# Side-chain edits in a nanobody directed at a tetratricopeptide repeat protein

The site on this target, a tetratricopeptide repeat protein from Nitrospirota, posed a problem of mixed chemistry. Its helices exposed nonpolar side chains close to both basic and acidic residues, so a binder had to cover greasy surface without stripping water from charges it could not pair. The starting binder was a 118-residue nanobody (VHH).

Target sequence: MPNPRIEPLKKVLAIDPNDDVAWFGLGKAYMDDGNFEEAAKSLRQCVTVKPTYSAAYFALAQSLQKLNRLDECRTVCATGIDVSTKNGDAMVTKNLETLKLALGS

Starting nanobody: QVQLQESGGGLVQAGGSLRLSCAASGTINDNYEVGWYRQAPGKERELVAGIFSKGYIFYADSVKSRFTISRDNAKNTVYLQMNSLKPEDTAVYYCAALSMKSVPNPYWGQGTQVTVSS

Predicted structure:
């Protein structure tokens, strides 16, 4: 059952493909549907458009973990920890560190 | 934490109008995507109208030109003006708010019944 936010968000992005918030929202909607492949694609667009979007790194890492793309997940965690620390987003930093540890060390 | 409470539902004749209100207990500002959803018995919940990032407004095709969504950030309230109501608009209407800055589930209201008689 498609999340009802997906089609509206795609229309927003057709008008403004540089809308980082809309890419984040689309990724979140795909995660809600369990479509982690499309979530990862959308969330990568989010951080491409806005490299300082702390929350998107965590959502992207979660999606990659669900897809068992663990090397990519580790890389995204490392980048996201650096970004969120510089932004002062302590909760995002903590979440990414927890996820990174769960992947093995 | 945000709590949402809908009001303004009721019984109305086809062709009539209702205005739904959604009062929030916490701040809902431009960092929140807000929307009105509806669900009729045995049917899937559908997004009726939403205010997205940068103020983009979405309406479902079935309500376009008849419904108007608006928000009043000073009152922490979201509105749905429903004109030219039809029996197929009969449903429980839910207000929702979703933070654009984190990975949370949306906040939902408890719903308000709208019944449109022919």
């Amino acid at each position: 059952m498609p999340n009802p936010r997906i089609e509206p968000l795609k229309k927003v992005l057709a008008i403004d493909p540089n809308d980082d918030v809309a890419w984040f929202g689309l990724g979140k909607a795909y995660m809600d549907d369990g479509n982690f492949e499309e979530a990862a694609k959308s969330l990568r667009q989010c951080v491409t458009v806005k490299p300082t979007y702390s929350a998107a790194y965590f959502a992207l890492a979660q999606s990659l973990q669900k897809l068992n793309r663990l090397d990519e997940c580790r890389t995204v965690c490392a980048t996201g920890i650096d970004v969120s620390t510089k932004n002062g987003d302590a909760m995002v930093t903590k979440n990414l560190e927890t996820l990174k540890l769960a992947l093995g060390s | 934490q945000v709590q949402l409470q809908e009001s303004g539902g009721g019984l109305v004749q086809a062709g009539g109008s209702l205005r739904l209100s959604c009062a929030a207990s916490g701040t809902i500002n431009d960092n929140y995507e807000v929307g009105w959803y509806r669900q009729a018995p045995g049917k899937e919940r559908e997004l009726v109208a939403g205010i997205f990032s940068k103020g983009y407004i979405f309406y479902a095709d079935s309500v376009k030109s008849r419904f108007t969504i608006s928000r009043d950030n000073a009152k922490n309230t979201v509105y749905l003006q429903m004109n030219s109501l039809k029996p197929e608009d009969t449903a429980v209407y839910y207000c929702a708010a979703l933070s654009m800055k984190s990975v949370p589930n949306p906040y939902w209201g408890q719903g308000t019944q709208v019944t449109v008689s022919s």

All structures and binding effects described here came from computation, not measurement. Each candidate was made from the template, meaning the best design up to that point. Numbering is sequential along each chain and follows no antibody scheme. Target residues are marked as such, and all others belong to the nanobody, whose binding loops are CDR1, CDR2 and CDR3.

(1) Phe52→Tyr/Ser53→Met/Pro104→Ile altered two loops. In CDR2, Phe52 had rested on target Pro8 and Leu9, while Ser53 hydrogen-bonded to target Asp19 and touched target Val21. Pro104 in CDR3 had grazed target Lys28. The candidate was predicted to associate far less readily than the template and was discarded. No reliable bound arrangement emerged, so the loss could not be traced to any one edit.

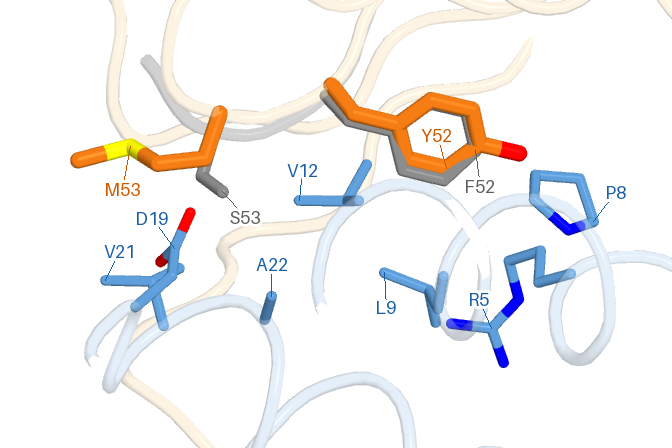
Phe52→Tyr/Ser53→Met near target Pro8, Leu9, Asp19 and Val21, with old side chains in gray, new ones in orange and target residues in blue. In every panel, a dashed line is a polar contact in that particular model; the text goes by what most predictions agree on, which may be fewer bonds.

(2) Leu98→Asp replaced a CDR3 residue that had only brushed target Arg5. In the model, this left the nanobody better at binding, and the candidate became the template. Asp98 lay against target Arg5 and formed salt bridges to it and to target Lys28. Ser99 also gained a backbone hydrogen bond to target Lys28, and Val103 reached target Ala59. A carboxylate probably suited these two positive neighbours better than a hydrocarbon had.

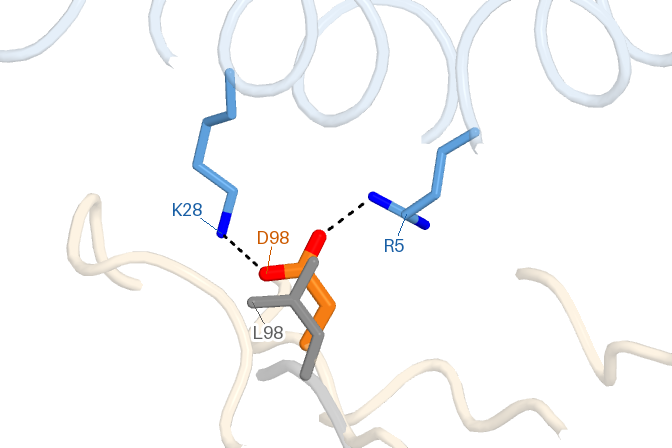
Leu98→Asp with target Arg5 and Lys28.

(3) Ser53→Gly removed the CDR2 side chain that met target Asp19 and Val21. The predicted result was tighter binding, and the edit was carried forward. Gly53 itself made little contact, but Lys54 gained a backbone hydrogen bond to target Asp19. Phe52 traded target Val12 for target Arg5, against which Asp98 stopped packing. Glycine's small size or backbone freedom may have let the loop seat more favourably.

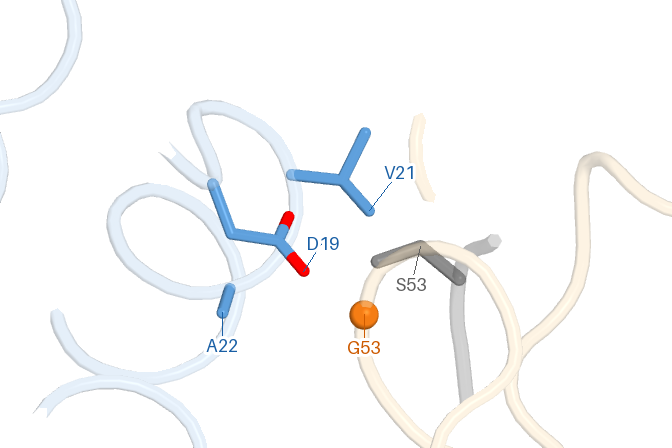
Ser53→Gly with target Asp19, Val21 and Ala22.

(4) Tyr56→Leu/Ser99→Arg/Pro104→Arg changed a CDR2 ring covering target Val12 and Ile15, plus two CDR3 residues beside target Lys28. Binding was expected to decrease, and the template was kept. Leu56 no longer reached target Ile15, Phe52 left target Arg5 and Pro8, and both arginines made backbone hydrogen bonds to target Lys28. Reduced nonpolar cover or added positive charge near that lysine could have been responsible.

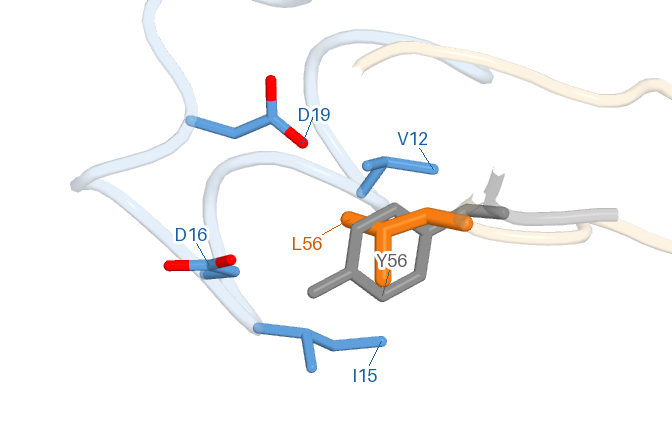
Tyr56→Leu with target Val12 and Ile15.

(5) Lys54→Ala truncated a CDR2 residue that lay along target Asp19 and Val21 and formed a salt bridge with target Asp20. This candidate was computed to bind far more loosely and was dropped. The backbone hydrogen bond to target Asp19 survived, but the salt bridge and packing vanished, as did the contact of Phe52 with target Arg5. The long, positive side chain appeared to be an anchor.

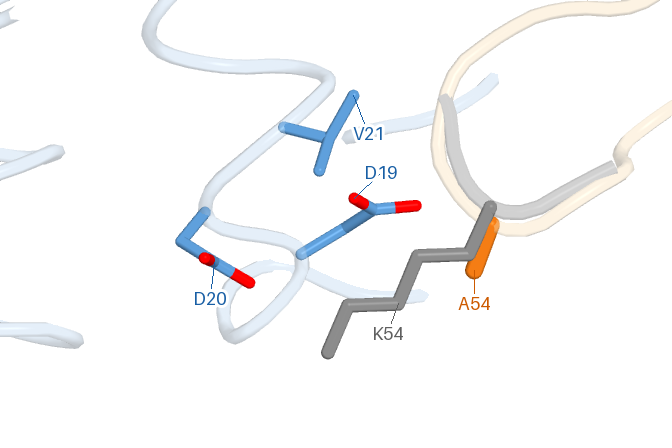
Lys54→Ala with target Asp19, Asp20 and Val21.

(6) Glu33→Asp shortened a CDR1 residue in light contact with target Arg5, Leu9, Val21 and Gly25. The modelled nanobody then held the target more loosely than the template did, and the edit was set aside. Asp33 retained only a glancing contact with target Val21. Because the charge was unchanged, reach was the likely difference.

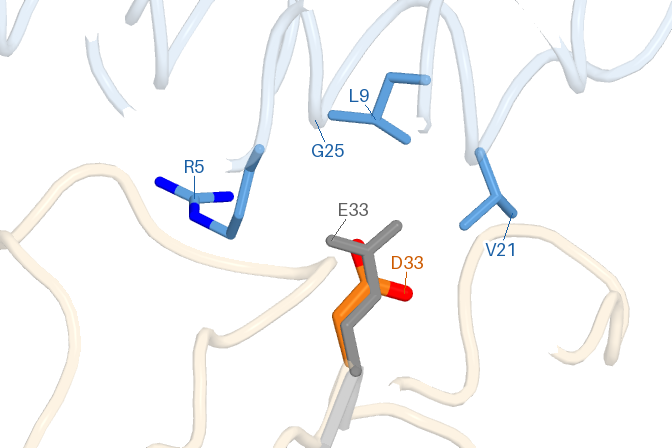
Glu33→Asp with target Arg5, Leu9, Val21 and Gly25.

(7) Phe52→Glu put an acid in place of the CDR2 ring lying on target Arg5, Pro8 and Leu9. The candidate was predicted to associate far less readily and was rejected. Its position on the target could not be modelled with confidence. Despite the nearby arginine, the proline and leucine presumably called for a nonpolar partner and could not repay the cost of burying a charge.

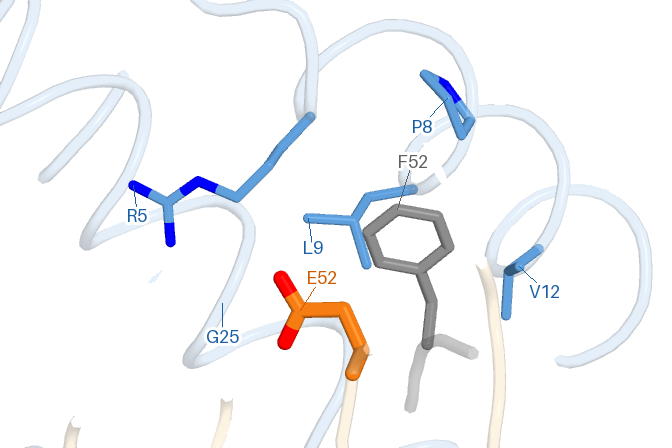
Phe52→Glu with target Arg5, Pro8 and Leu9.

(8) Ser102→Tyr enlarged a CDR3 residue that had a backbone hydrogen bond to target Lys28. In the model, the nanobody appeared no better or worse at binding, so the template stood. Tyr102 kept that bond and reached target Met91, while Val103 met target Phe24 and Pro104 gained a backbone hydrogen bond to target Lys28. These added contacts brought no evident benefit.

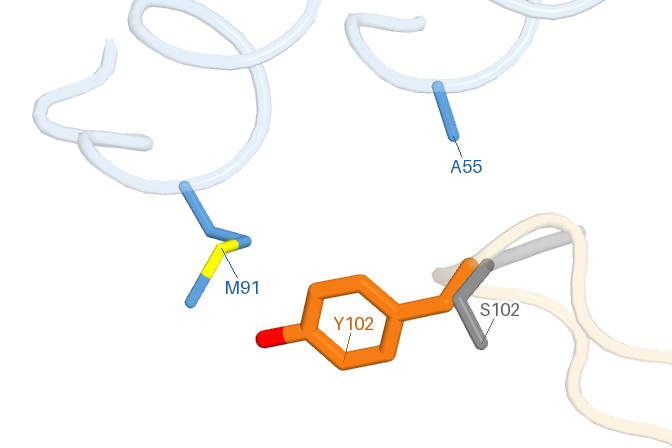
Ser102→Tyr with target Ala55 and Met91.

(9) Gly53→Asp added a side chain where CDR2 skimmed target Asp19, Val21 and Ala22. It produced weaker predicted binding and was not retained. Asp53 touched target Val21 but sat close to target Asp19 and Asp20. Lys54 lost its bonds to both and paired with target Asp16 instead. Repulsion between the acids probably disturbed the loop.

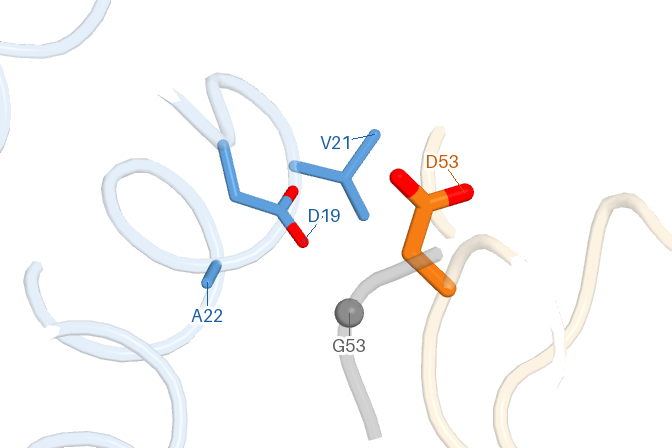
Gly53→Asp with target Asp19, Val21 and Ala22.

(10) Ser102→Ala removed the hydroxyl from a CDR3 residue bonded to target Lys28. Binding was expected to stay level with the template, which was kept. The backbone hydrogen bond persisted, and Asp98 again packed against target Arg5. The hydroxyl seemed dispensable, as would fit a contact made through the main chain.

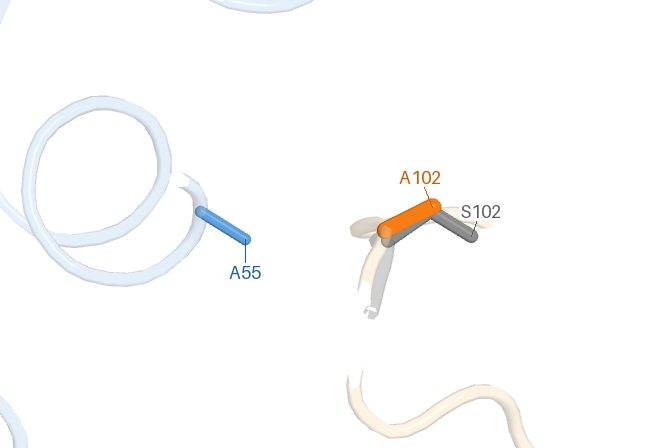
Ser102→Ala with target Ala55.

(11) Tyr56→Phe took the hydroxyl off the CDR2 ring covering target Val12 and Ile15. The candidate was computed to bind much like the template and did not replace it. Phe56 preserved both contacts, suggesting that the ring did the useful work on this nonpolar patch.

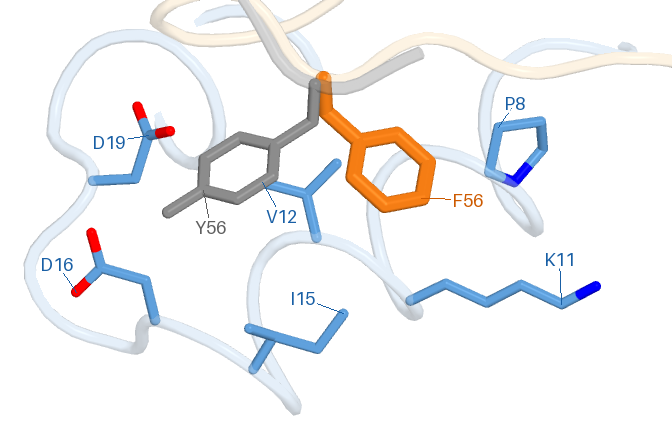
Tyr56→Phe with target Val12, Ile15 and their neighbours.

(12) Gly53→Ser/Lys101→Glu/Ser102→Thr restored the CDR2 serine near target Asp19 and altered CDR3, where Lys101 had grazed target Phe24 and Ala55 and Ser102 had bonded to target Lys28. The predicted hold on the target loosened, and the edits were dropped. Glu101 and Thr102 kept their predecessors' contacts. Ser53 regained its hydrogen bond to target Asp19, but Lys54 lost its own, and Phe52 shifted from target Arg5 and Pro8 to target Val12. This partial reversal of candidate 3 offered a plausible cause, although the CDR3 edits could not be excluded.

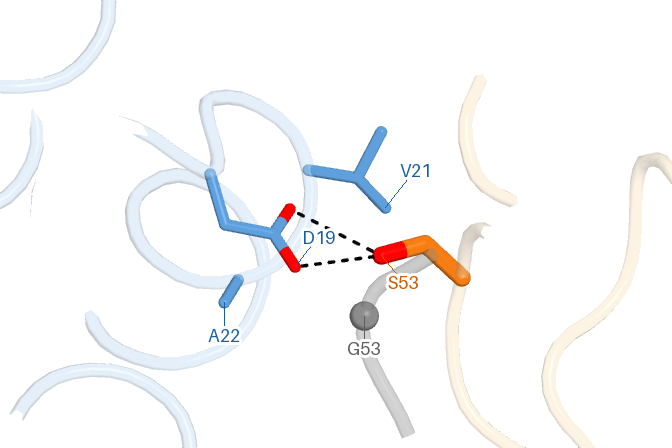
Gly53→Ser with target Asp19, Val21 and Ala22.

(13) Val34→Met/Lys54→Arg/Pro104→Asp involved all three loops. Val34 had made no lasting target contact, Lys54 had engaged target Asp19, Asp20 and Val21, and Pro104 had brushed target Lys28. The candidate was predicted to associate far more readily and became the template. Arg54 kept the lysine's interactions, though near the like charge of target Lys50. Asp104 made a backbone hydrogen bond to target Lys28, which lost its salt bridge to Asp98, and Met34 stayed off the interface. Glu33, framework Leu47 and Asp98 gained packing against target Val21, Pro4 and Arg5, respectively. The whole nanobody may have seated better, but no single edit could be credited.

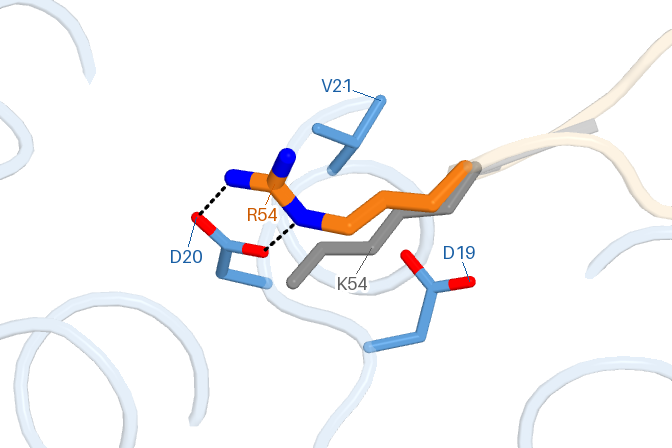
Lys54→Arg with target Asp19, Asp20 and Val21.

(14) Ser102→Gly deleted the side chain of a CDR3 residue bonded to target Lys28. Modelled binding appeared neither better nor worse, and the template stayed. Gly102 kept the backbone hydrogen bond, although Asp104 lost its bond to the same lysine. As with tyrosine and alanine, side-chain identity seemed to matter little here.

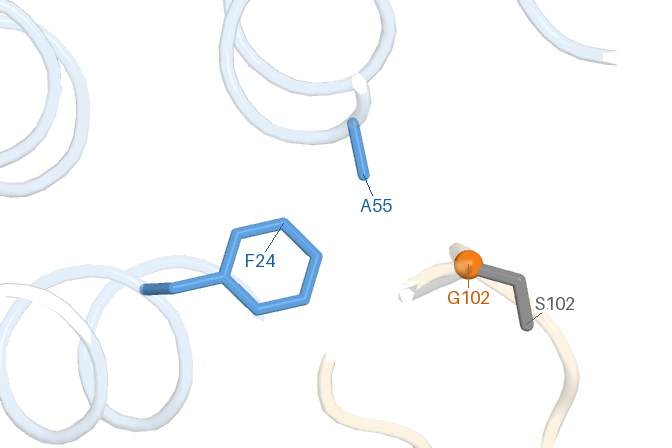
Ser102→Gly with target Phe24 and Ala55.

(15) Glu33→Asp/Phe58→Tyr/Met100→Phe changed one residue in each loop. Glu33 had paired with target Arg5 and touched target Val21, Phe58 had rested on target Pro8, and Met100 had met target Val21 and Tyr53. The edits produced weaker computed binding and were discarded. Most contacts persisted, and Phe100 added target Phe24, but Asp33 lost target Val21 and Leu47 lost target Pro4. The shorter acid was a likely contributor, given candidate 6, while the effects of the other edits remained unresolved.

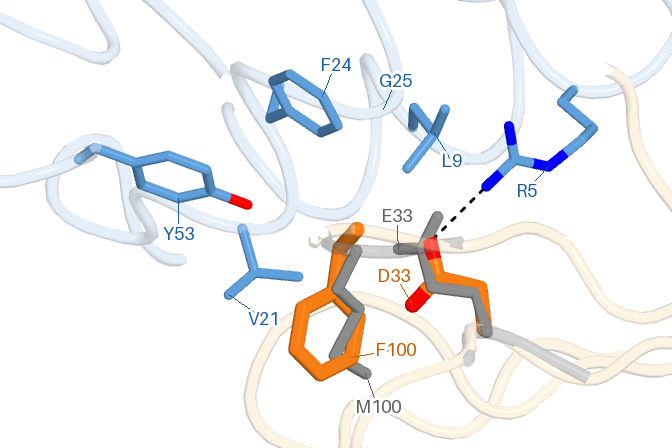
Glu33→Asp/Met100→Phe with target Arg5, Val21, Phe24 and Tyr53.

(16) Arg54→His replaced the CDR2 residue that lay on target Asp19 and Val21 and paired with target Asp20. Binding was expected to fall, so arginine was retained. His54 kept the packing and backbone bond but offered target Asp20 a hydrogen bond in place of a salt bridge. Being shorter and mostly neutral, histidine probably complemented this acidic loop less well.

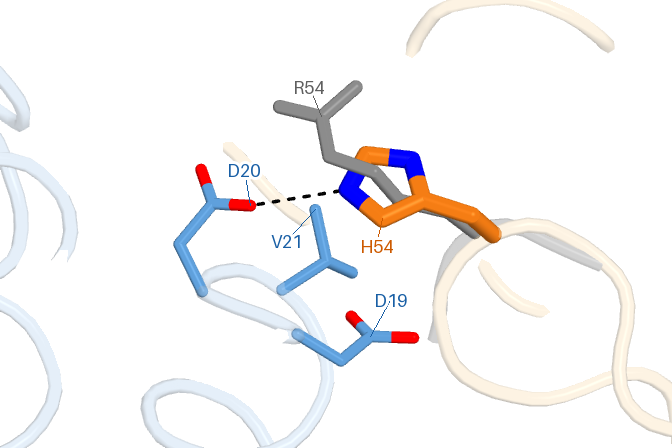
Arg54→His with target Asp19, Asp20 and Val21.

(17) Glu33→Ala/Arg54→Leu/Ser99→Asn replaced salt-bridge partners of target Arg5 and Asp20, along with a CDR3 residue bonded to target Lys28. The modelled nanobody held on far more loosely, and the candidate was rejected. Asn99 kept its backbone bond, but neither Ala33 nor Leu54 made steady contact, and Leu47 and Phe52 lost packing. Removing both charges was the likeliest cause, though the edits were not separated.

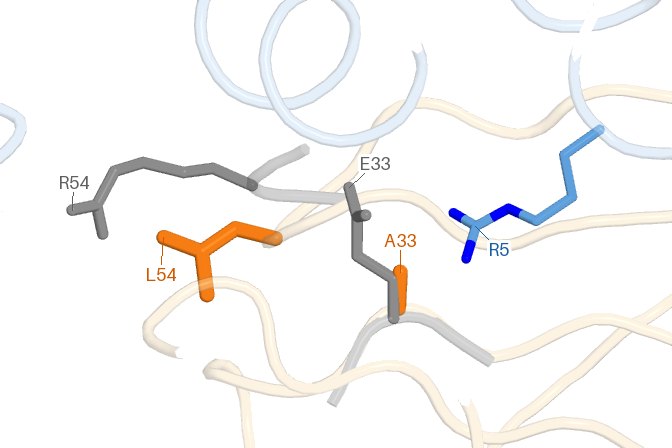
Glu33→Ala/Arg54→Leu with target Arg5, the old binder superimposed on the new pose.

(18) Gly53→His placed a ring where CDR2 passed close to target Leu9, Asp19, Val21 and Ala22. The candidate was predicted to bind more loosely and was not kept. His53 lay against target Val21, which lost its contact with Glu33. Leu47 left target Pro4, and Phe52 moved from target Arg5 to target Val12. Together with the serine and aspartate results, this suggested that a side chain here interfered with the seating of its neighbours.

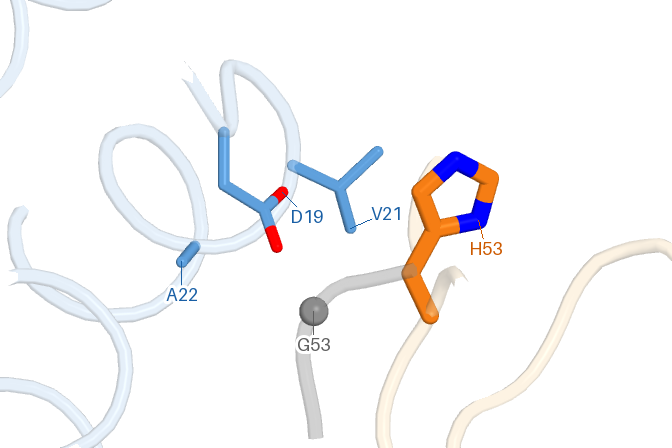
Gly53→His with target Asp19, Val21 and Ala22.

The best design overall was candidate 13, which carried Val34→Met/Ser53→Gly/Lys54→Arg/Leu98→Asp/Pro104→Asp. It was predicted to bind far better than the starting nanobody, and its interface was modelled with confidence.

Final nanobody: QVQLQESGGGLVQAGGSLRLSCAASGTINDNYEMGWYRQAPGKERELVAGIFGRGYIFYADSVKSRFTISRDNAKNTVYLQMNSLKPEDTAVYYCAADSMKSVDNPYWGQGTQVTVSS

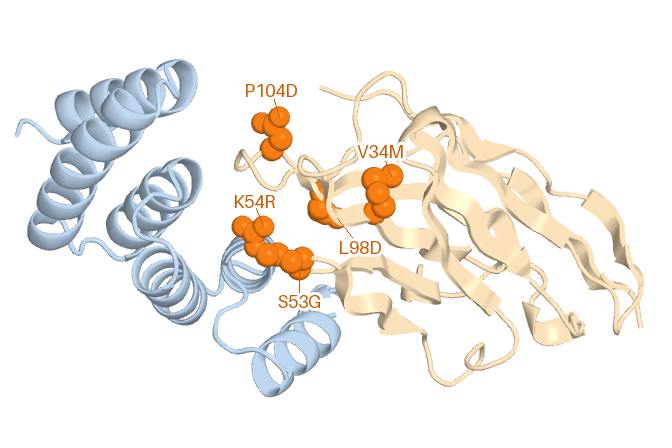
The final complex, with the target in pale blue, the nanobody in pale orange and side chains that differ from the start as orange spheres.

Taken together, the predictions favoured aromatic cover for the target's first helix, flanked by complementary charges. Phe52 lay over target Arg5, Pro8 and Leu9, supported by Phe58, and either tyrosine or phenylalanine served at position 56. Target Arg5 was best met by aspartate at 98 and the full reach of glutamate at 33. The acidic loop at target Asp19 and Asp20 called for a long, positive side chain at 54, with glycine beside it at 53. In CDR3, Met100 and Val103 supplied nonpolar contacts, and positions 99, 102 and 104 made backbone bonds to target Lys28, with 102 tolerating every single edit tried. Met34, Arg54 and Asp104 were shown to improve predicted binding only as a group. The predictions disfavoured an acid at 52, side chains at 53, loss of the positive charge at 54 and a shorter acid at 33.